# Designing a minibinder against stromal cell derived factor 2 like 1

The target is stromal cell derived factor 2 like 1: MRGGCRLLPVLLLCGLCGGREPAPGAVTCGSVLKLLNTRHSVRLHSHEVKYGSGSGQQSVTGVEASDDANSYWRIRGRTDGSCQRGTPVKCGQAIRLTHVNTGKNLHTHHFPSPLSNNQEVSAFGDDGEGDDLDIWIVQCSGTHWEREDAVRFKHVGTEVFLSITGEQYGHPIRGQREVHGMPTANHHNYWKAMEGVFIKPSTDLAKHDEL

The starting binder is: MSEKEELEELEKELYEVAYALIEYGFEVTYYLEDILDVYAEFFVEEIELLSGEKLSEKEKELARRVFKEVAREYYQ

This is the structural model for those sequences.
């Protein structure tokens, strides 16, 4: 039984869901993606470099390179059960964005940002666990977060929007943009899902809900 | 069955499920080589979830290698 059949359930589930269902354009829970700031054409980035001021937490910046492996973020719910894997993310839904390579969550608190003196945005926590300041509302029009649409991320705890206003760091990370929180929704805080691997929704779960 | 034989049988299964998940379970919007490590971890997570199996670290390593090979071929 065990030999040659251990993964049979995966093949059977693909057969049940493997009709020619078009992939929806929605961003789904559990998916991993890069986020492009549409105004400045940079992707949300982090790595194990801490701010020298403010919180002292891991820095979050915008980078121009589209092939940067440190720009992948996983979509997770406010709690581990609130965004079931493969479920489309709703507009207005509370989520966490976990940096794939470091396991830290996109985070903000009332600290001044290094360059613009806006609200510092950092990556915080350990292995995807952090605190309540990791929670963001996806603000978009319509029903779900669509990959083609620009959206905003509004911080639940402090009500700022994830933003880039154009400030650039010098050596050694020259050209990277400051990412910060701002209280006003404007063209500086639109983000678009770009490169990623997206989990397709299961039609079998939808059928069980209808029955 | 020896450990080597079990890994060889698992490897055959991994090729089949890798193609199936790329075709039916996942969607990649802009394939870049920098996605492969993330994508291979996605594969390991998904096969454990859907199969109910727990893979050893050696088995996970095999799964990552097989998946990356399949993904490179699929998207080229």
């Amino acid at each position: 039984m065990r030999g040659g059949c251990r993964l049979l359930p995966v093949l059977l589930l693909c057969g049940l869901c493997g009709g020619r269902e078009p992939a929806p354009g929605a961003v789904t829970c559990g998916s991993v993606l890069k986020l492009l700031n549409t105004r400045h054409s940079v992707r949300l980035h982090s790595h194990e470099v801490k701010y020298g001021s403010g919180s002292g937490q891991q820095s979050v910046t915008g980078v121009e390179a589209s092939d940067d492996a440190n720009s992948y973020w996983r979509i997770r719910g406010r709690t581990d059960g609130s965004c079931q894997r493969g479920t489309p993310v709703k507009c207005g839904q509370a989520i966490r964005l976990t940096h794939v390579n470091t396991g830290k969550n996109l985070h903000t608190h009332h600290f001044p940002s290094p360059l613009s003196n806006n609200q510092e945005v950092s990556a915080f926590g350990d292995d995807g666990e952090g605190d309540d300041l990791d929670i963001w509302i996806v603000q978009c029009s319509g029903t779900h977060w669509e990959r083609e649409d620009a959206v905003r991320f509004k911080h639940v705890g402090t009500e700022v929007f994830l933003s880039i206003t154009g400030e650039q760091y010098g050596h050694p990370i020259r050209g990277q943009r400051e990412v910060h929180g701002m209280p006003t929704a404007n063209h500086h805080n639109y983000w678009k899902a770009m490169e990623g691997v997206f989990i397709k929704p299961s039609t079998d779960l939808a059928k069980h809900d209808e029955l | 069955m020896s450990e080597k034989e079990e890994l060889e049988e698992l490897e055959k299964e991994l090729y089949e499920v890798a193609y199936a998940l790329i075709e039916y379970g996942f969607e990649v919007t802009y394939y870049l080589e920098d996605i492969l490590d993330v994508y291979a971890e996605f594969f390991v997570e998904e096969i454990e979830l859907l199969s109910g199996e727990k893979l050893s670290e050696k088995e996970k390593e095999l799964a990552r290698r097989v998946f990356k090979e399949v993904a490179r071929e699929y998207y080229q």

All structures and binding effects described here are computed, not measured.

## Around the binder's strand and loop

Q: Binder Leu32, in the loop after the strand, rests against target Asp67. What does changing leucine 32 to glutamine do?

A: Predicted binding is stronger, and the substitution is kept. Gln32 still touches Asp67 and adds hydrogen bonds to target Ser66, including its backbone. An amide probably suits this polar loop better than a hydrocarbon.

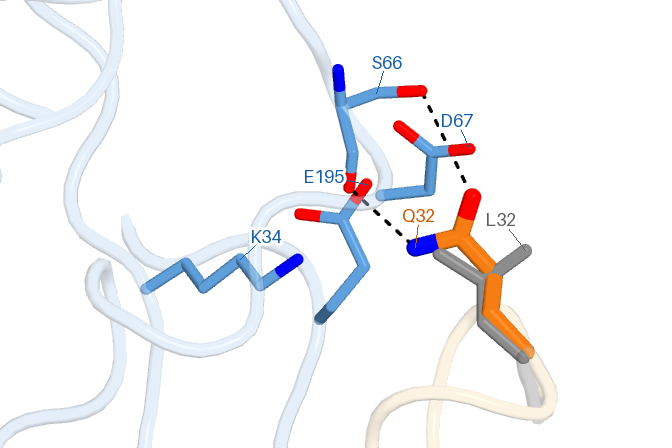
Leucine 32 to glutamine near target Ser66 and Asp67, with the old side chain gray, the new one orange and target residues blue. Throughout, dashed lines are the polar contacts of just the one model drawn; the discussion ignores those that don't recur across predictions.

Q: On the binder's strand, Thr29 hydrogen bonds to the backbone of target Met194 and Gly196 and touches Phe198. Binder Glu59, in the third helix, forms a salt bridge with target Arg6. What follows from threonine 29 to aspartate together with glutamate 59 to methionine?

A: The pair outperforms the best design so far in silico, and both carry forward. Asp29 loses the Met194 bond but keeps its backbone pairing with Gly196 and gains a salt bridge to target Arg147. Met59 has no lasting contact. The new charge pair may explain the gain, but neither substitution is tested alone.

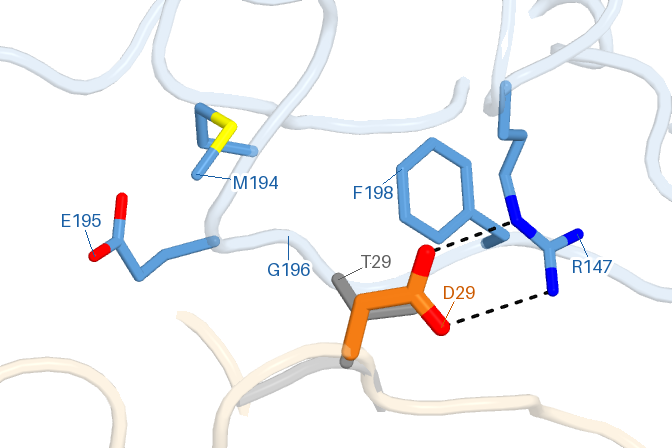
Threonine 29 to aspartate beside target Arg147, Gly196 and Phe198.

Q: Binder Glu3, early in the first helix, has no stable hold on the target. Does glutamate 3 to tyrosine matter?

A: Predicted binding is essentially unchanged, and the substitution is dropped. The ring finds no steady partner either.

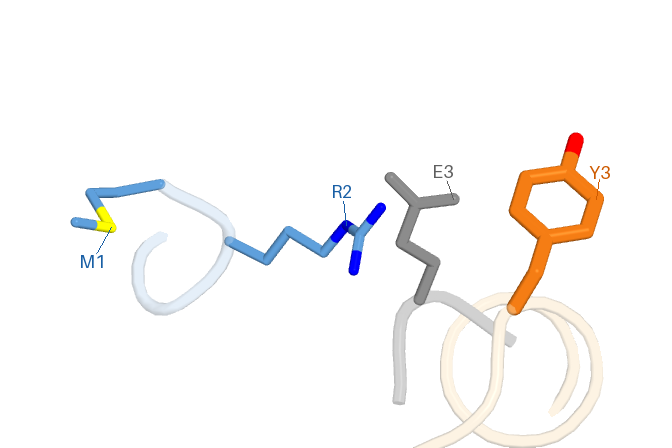
Glutamate 3 to tyrosine near target Met1 and Arg2.

Q: Binder Gln32 hydrogen bonds to the backbone of target Ser66 and touches Asp67. What happens on reverting glutamine 32 to leucine?

A: The reversal is predicted to impair binding, so glutamine stays. Leucine touches target Asp67 and Glu195 but cannot bond to Ser66, supporting the idea that this position benefits from a hydrogen bond.

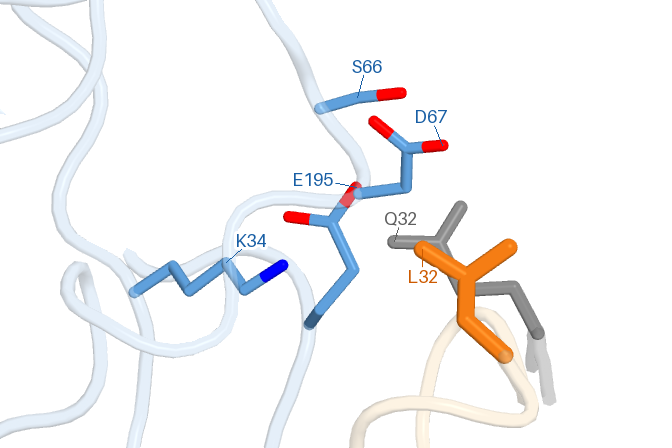
Glutamine 32 to leucine near target Ser66, Asp67 and Glu195.

## Along the binder's first helix

Q: Binder Glu6 leans on target Arg2, while binder Ala20 only grazes target Leu13 and Leu16. How does glutamate 6 to glycine fare alongside alanine 20 to methionine?

A: The pair performs about the same in silico and is set aside. Neither new residue holds a contact, so the Arg2 contact appears dispensable.

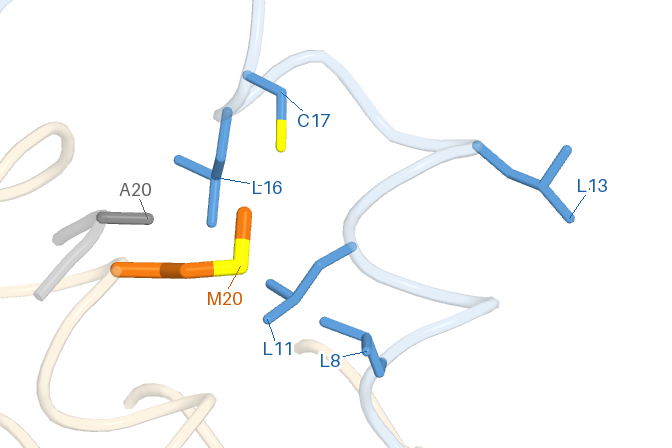
Alanine 20 to methionine near target Leu11, Leu13 and Leu16.

Q: With binder Ala20 just brushing those same target leucines, what about alanine 20 to valine?

A: It is predicted to be harmless but no help, and alanine stays. Valine packs against target Leu16, apparently too small a gain to matter.

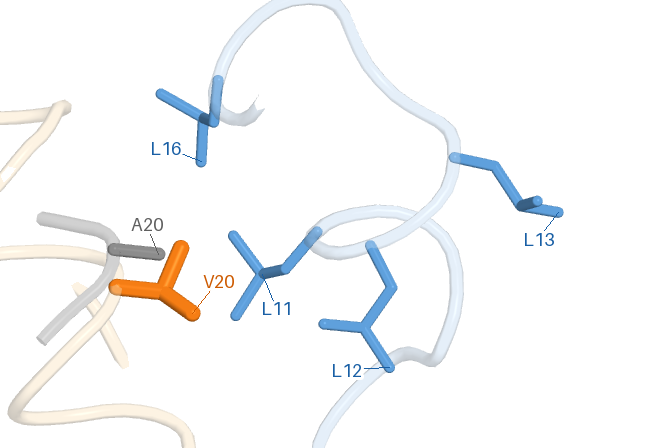
Alanine 20 to valine near target Leu13 and Leu16.

Q: Binder Glu16 has no persistent contact in this comparison. What comes of glutamate 16 to phenylalanine?

A: Expected affinity holds level, and the substitution is not kept. The ring reaches target Leu13, while binder Leu14 loses target Leu7, so one hydrophobic contact may simply replace another.

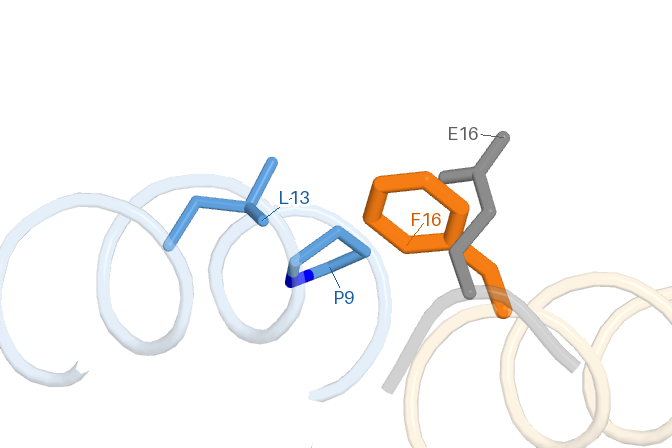
Glutamate 16 to phenylalanine near target Pro9 and Leu13.

Q: Binder Val17 also lacks a steady partner here. What is the effect of valine 17 to aspartate?

A: Predicted binding is about the same, so valine remains. Aspartate makes no lasting contact, the binder shifts on the target, and binder Leu14 loses target Leu7. Tolerance of a charge suggests that packing here contributes little.

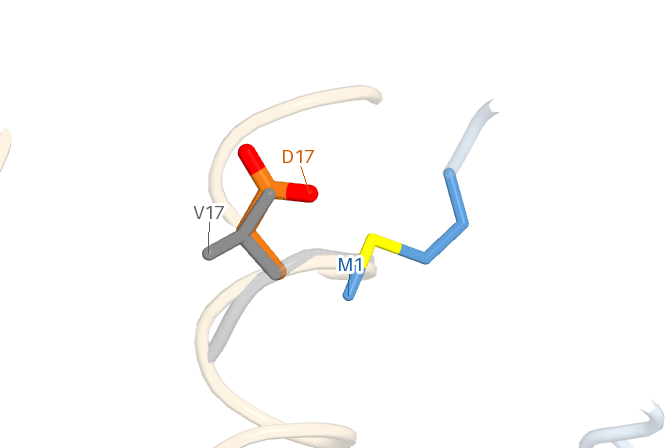
Valine 17 to aspartate near target Met1, with the old binder overlaid on the new pose.

Q: Back at binder Glu3, which holds nothing on the target, how does glutamate 3 to glutamine compare?

A: It is predicted to be neutral and is left out. Like tyrosine, glutamine forms no stable contact, so the position seems peripheral.

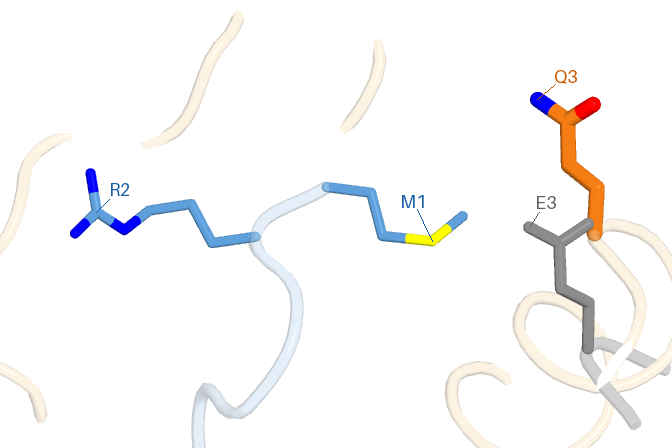
Glutamate 3 to glutamine near target Met1 and Arg2.

## The second helix and the neighboring strand

Q: Binder Val38, in the second helix, packs against target Val32 and Tyr72. What does valine 38 to isoleucine bring?

A: No clear change in affinity is expected, and valine is retained. Isoleucine keeps both contacts and reaches target Val100, but binder Phe26 loses target Val197 and binder Asp34 loses target Asp67. Gains and losses may cancel.

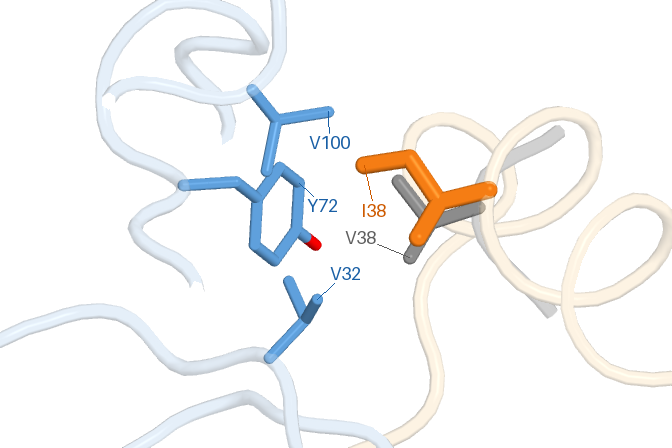
Valine 38 to isoleucine among target Val32, Tyr72 and Val100.

Q: On the binder's strand, Glu27 forms a salt bridge with target Arg147 and pairs with the backbone of Phe198. In its second helix, Tyr39 lies against target Val197. What happens with glutamate 27 to serine plus tyrosine 39 to tryptophan?

A: This design underperforms in silico and is discarded. Ser27 keeps the backbone pairing but offers Arg147 only a hydrogen bond. Trp39 still touches Val197, and the binder shifts position. The lost charge, the larger ring or both could be responsible.

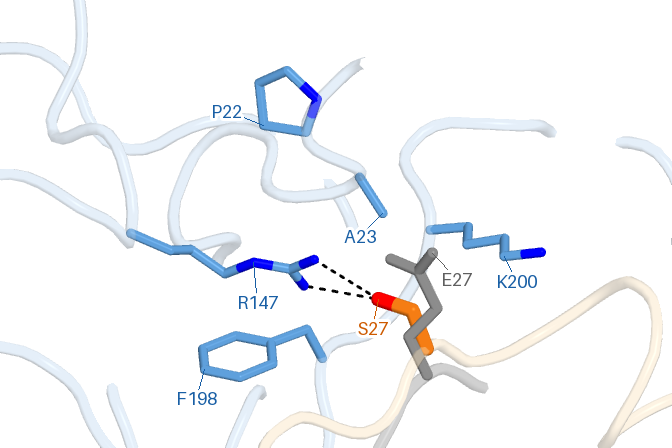
Glutamate 27 to serine beside target Arg147, Phe198 and Lys200.

Q: Binder Phe42, in the second helix, spreads across target Gly30, Ser31, Val32, Arg74, Val197 and Ile199. What does phenylalanine 42 to leucine do?

A: It is expected to enhance affinity and joins the best design so far. Leucine packs only against Val32 and Val197, while its backbone hydrogen bonds to target Arg85. Binder Val28 now meets target Val197, binder Val38 reaches target Val100, and binder Asp34 bonds to the backbone of target Asp68. The smaller side chain may let its neighbors settle closer.

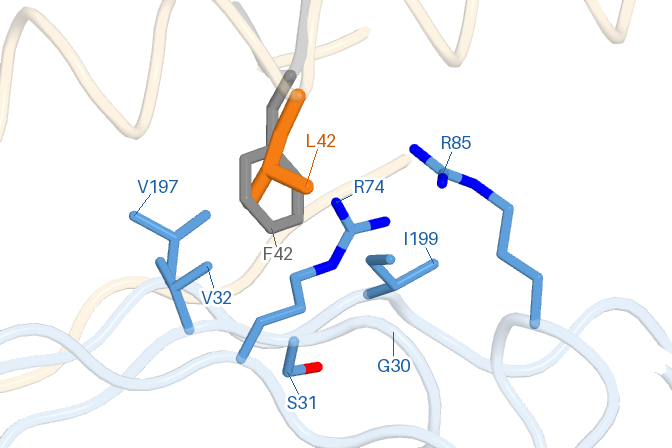
Phenylalanine 42 to leucine near target Val32, Arg85 and Val197.

Q: Binder Phe26, on the strand, sits against target Val197 and Ile199. How does phenylalanine 26 to tryptophan fare?

A: Predicted binding is weaker, so phenylalanine stays. Tryptophan touches the same residues, but binder Leu10, Glu13 and Leu14 all lose their packing against target Leu7. The local contacts do not explain the decline, though the added bulk might disturb the first helix.

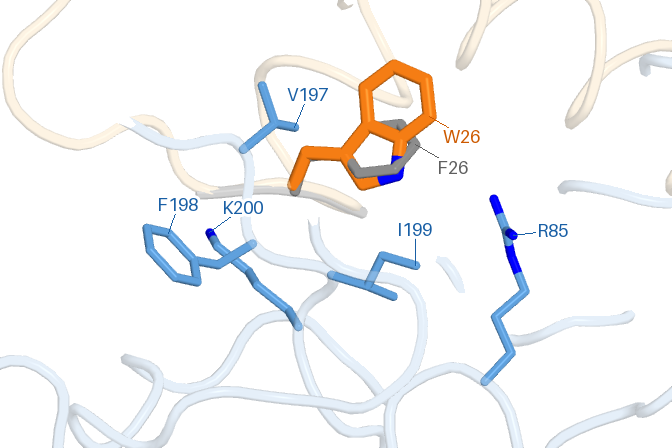
Phenylalanine 26 to tryptophan beside target Val197 and Ile199.

Q: Binder Glu27 engages target Arg147, Phe198 and Lys200, while binder Leu42 contacts target Val32, Val197 and Arg85. What results from glutamate 27 to serine with leucine 42 to phenylalanine?

A: The combination is predicted to be harmful, and neither is kept. Serine again trades the salt bridge for a hydrogen bond. Phenylalanine regains its broad footprint but loses the Arg85 bond. Since leucine has already outperformed phenylalanine here, that reversal alone could account for the decline, leaving serine's share uncertain.

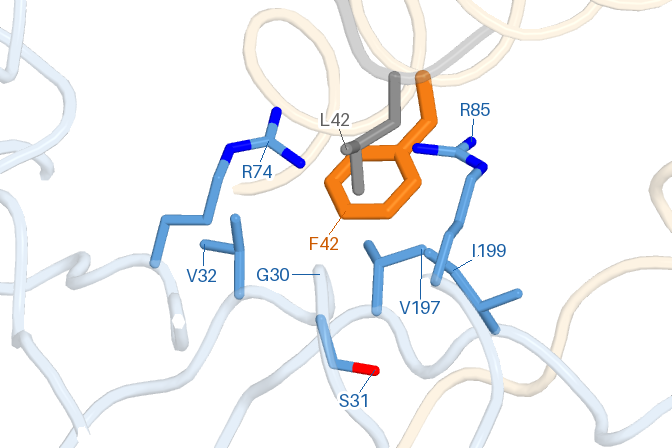
Leucine 42 to phenylalanine near target Val32, Arg74, Val197 and Ile199.

## The first helix and the target's N-terminal segment

Q: Binder Leu14 packs against target Leu7, and binder Tyr24 skims target Cys14, Arg20 and Lys200. What about leucine 14 to methionine with tyrosine 24 to glutamine?

A: Predicted binding stays level, and the pair is not adopted. Met14 preserves the Leu7 contact, and Gln24 only grazes target Gly15, Arg20 and Lys200. Each seems to fill much the same role as before.

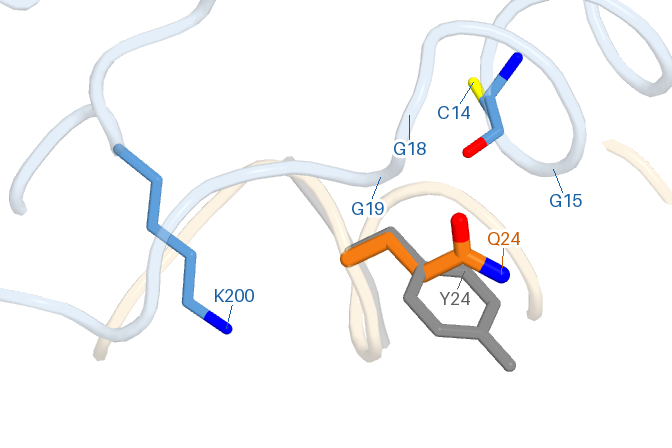
Tyrosine 24 to glutamine near target Cys14, Gly15 and Lys200.

Q: Binder Glu13 touches target Leu7 and hydrogen bonds to its backbone. What follows from glutamate 13 to tyrosine?

A: The designs perform alike in silico, and glutamate remains. Tyrosine has no steady contact, and binder Leu10 and Leu14 also let go of Leu7. This patch therefore seems to contribute little, so its loss probably does not by itself explain the result with Trp26.

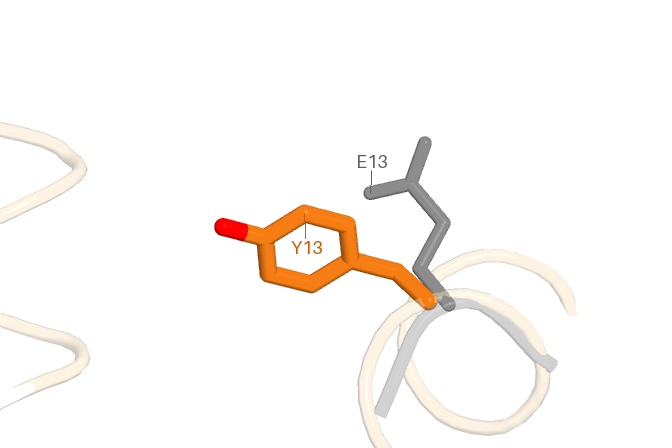
Glutamate 13 to tyrosine, with the old binder overlaid on the new pose and no target residue near enough to draw.

## What this target wants from a binder

The best design overall carries Asp29, Gln32, Leu42 and Met59. Its predicted binding is far stronger than that of the starting binder, and its interface is modelled with confidence.

Its sequence is: MSEKEELEELEKELYEVAYALIEYGFEVDYYQEDILDVYAELFVEEIELLSGEKLSEKMKELARRVFKEVAREYYQ

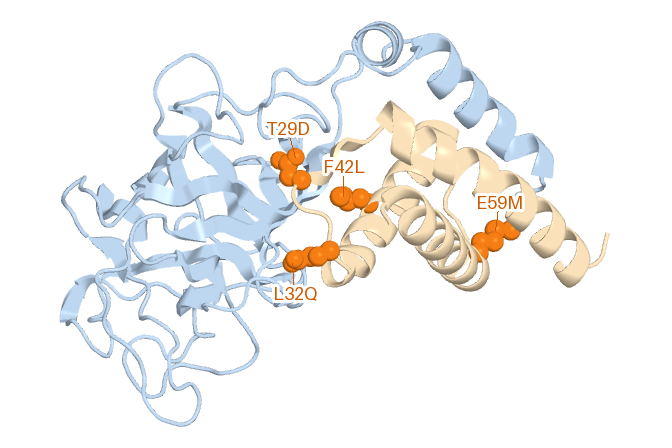
The final complex, with the target pale blue, the binder pale orange and side chains that differ from the start shown as orange spheres.

The predictions favor a binder strand that pairs with the target backbone at Gly196, Phe198 and Lys200, with acidic side chains at binder positions 27 and 29 facing target Arg147. Neither acid is tested in isolation. At binder position 32, they favor glutamine, which can hydrogen bond to target Ser66.

The modelled hydrophobic center places binder Phe26, Val28, Ile35, Val38, Tyr39 and Leu42 over target Val32, Tyr72 and Val197. Around it, binder Asp34 pairs with target Lys34, and binder Glu45 and Glu46 with target Arg85, although these are never varied.

The predictions argue against extra bulk in that center, specifically tryptophan at binder position 26 and phenylalanine at 42, and against leucine at 32. Substitutions along the first helix make little predicted difference, so the fit of the strand, loop and second helix deserves the most attention.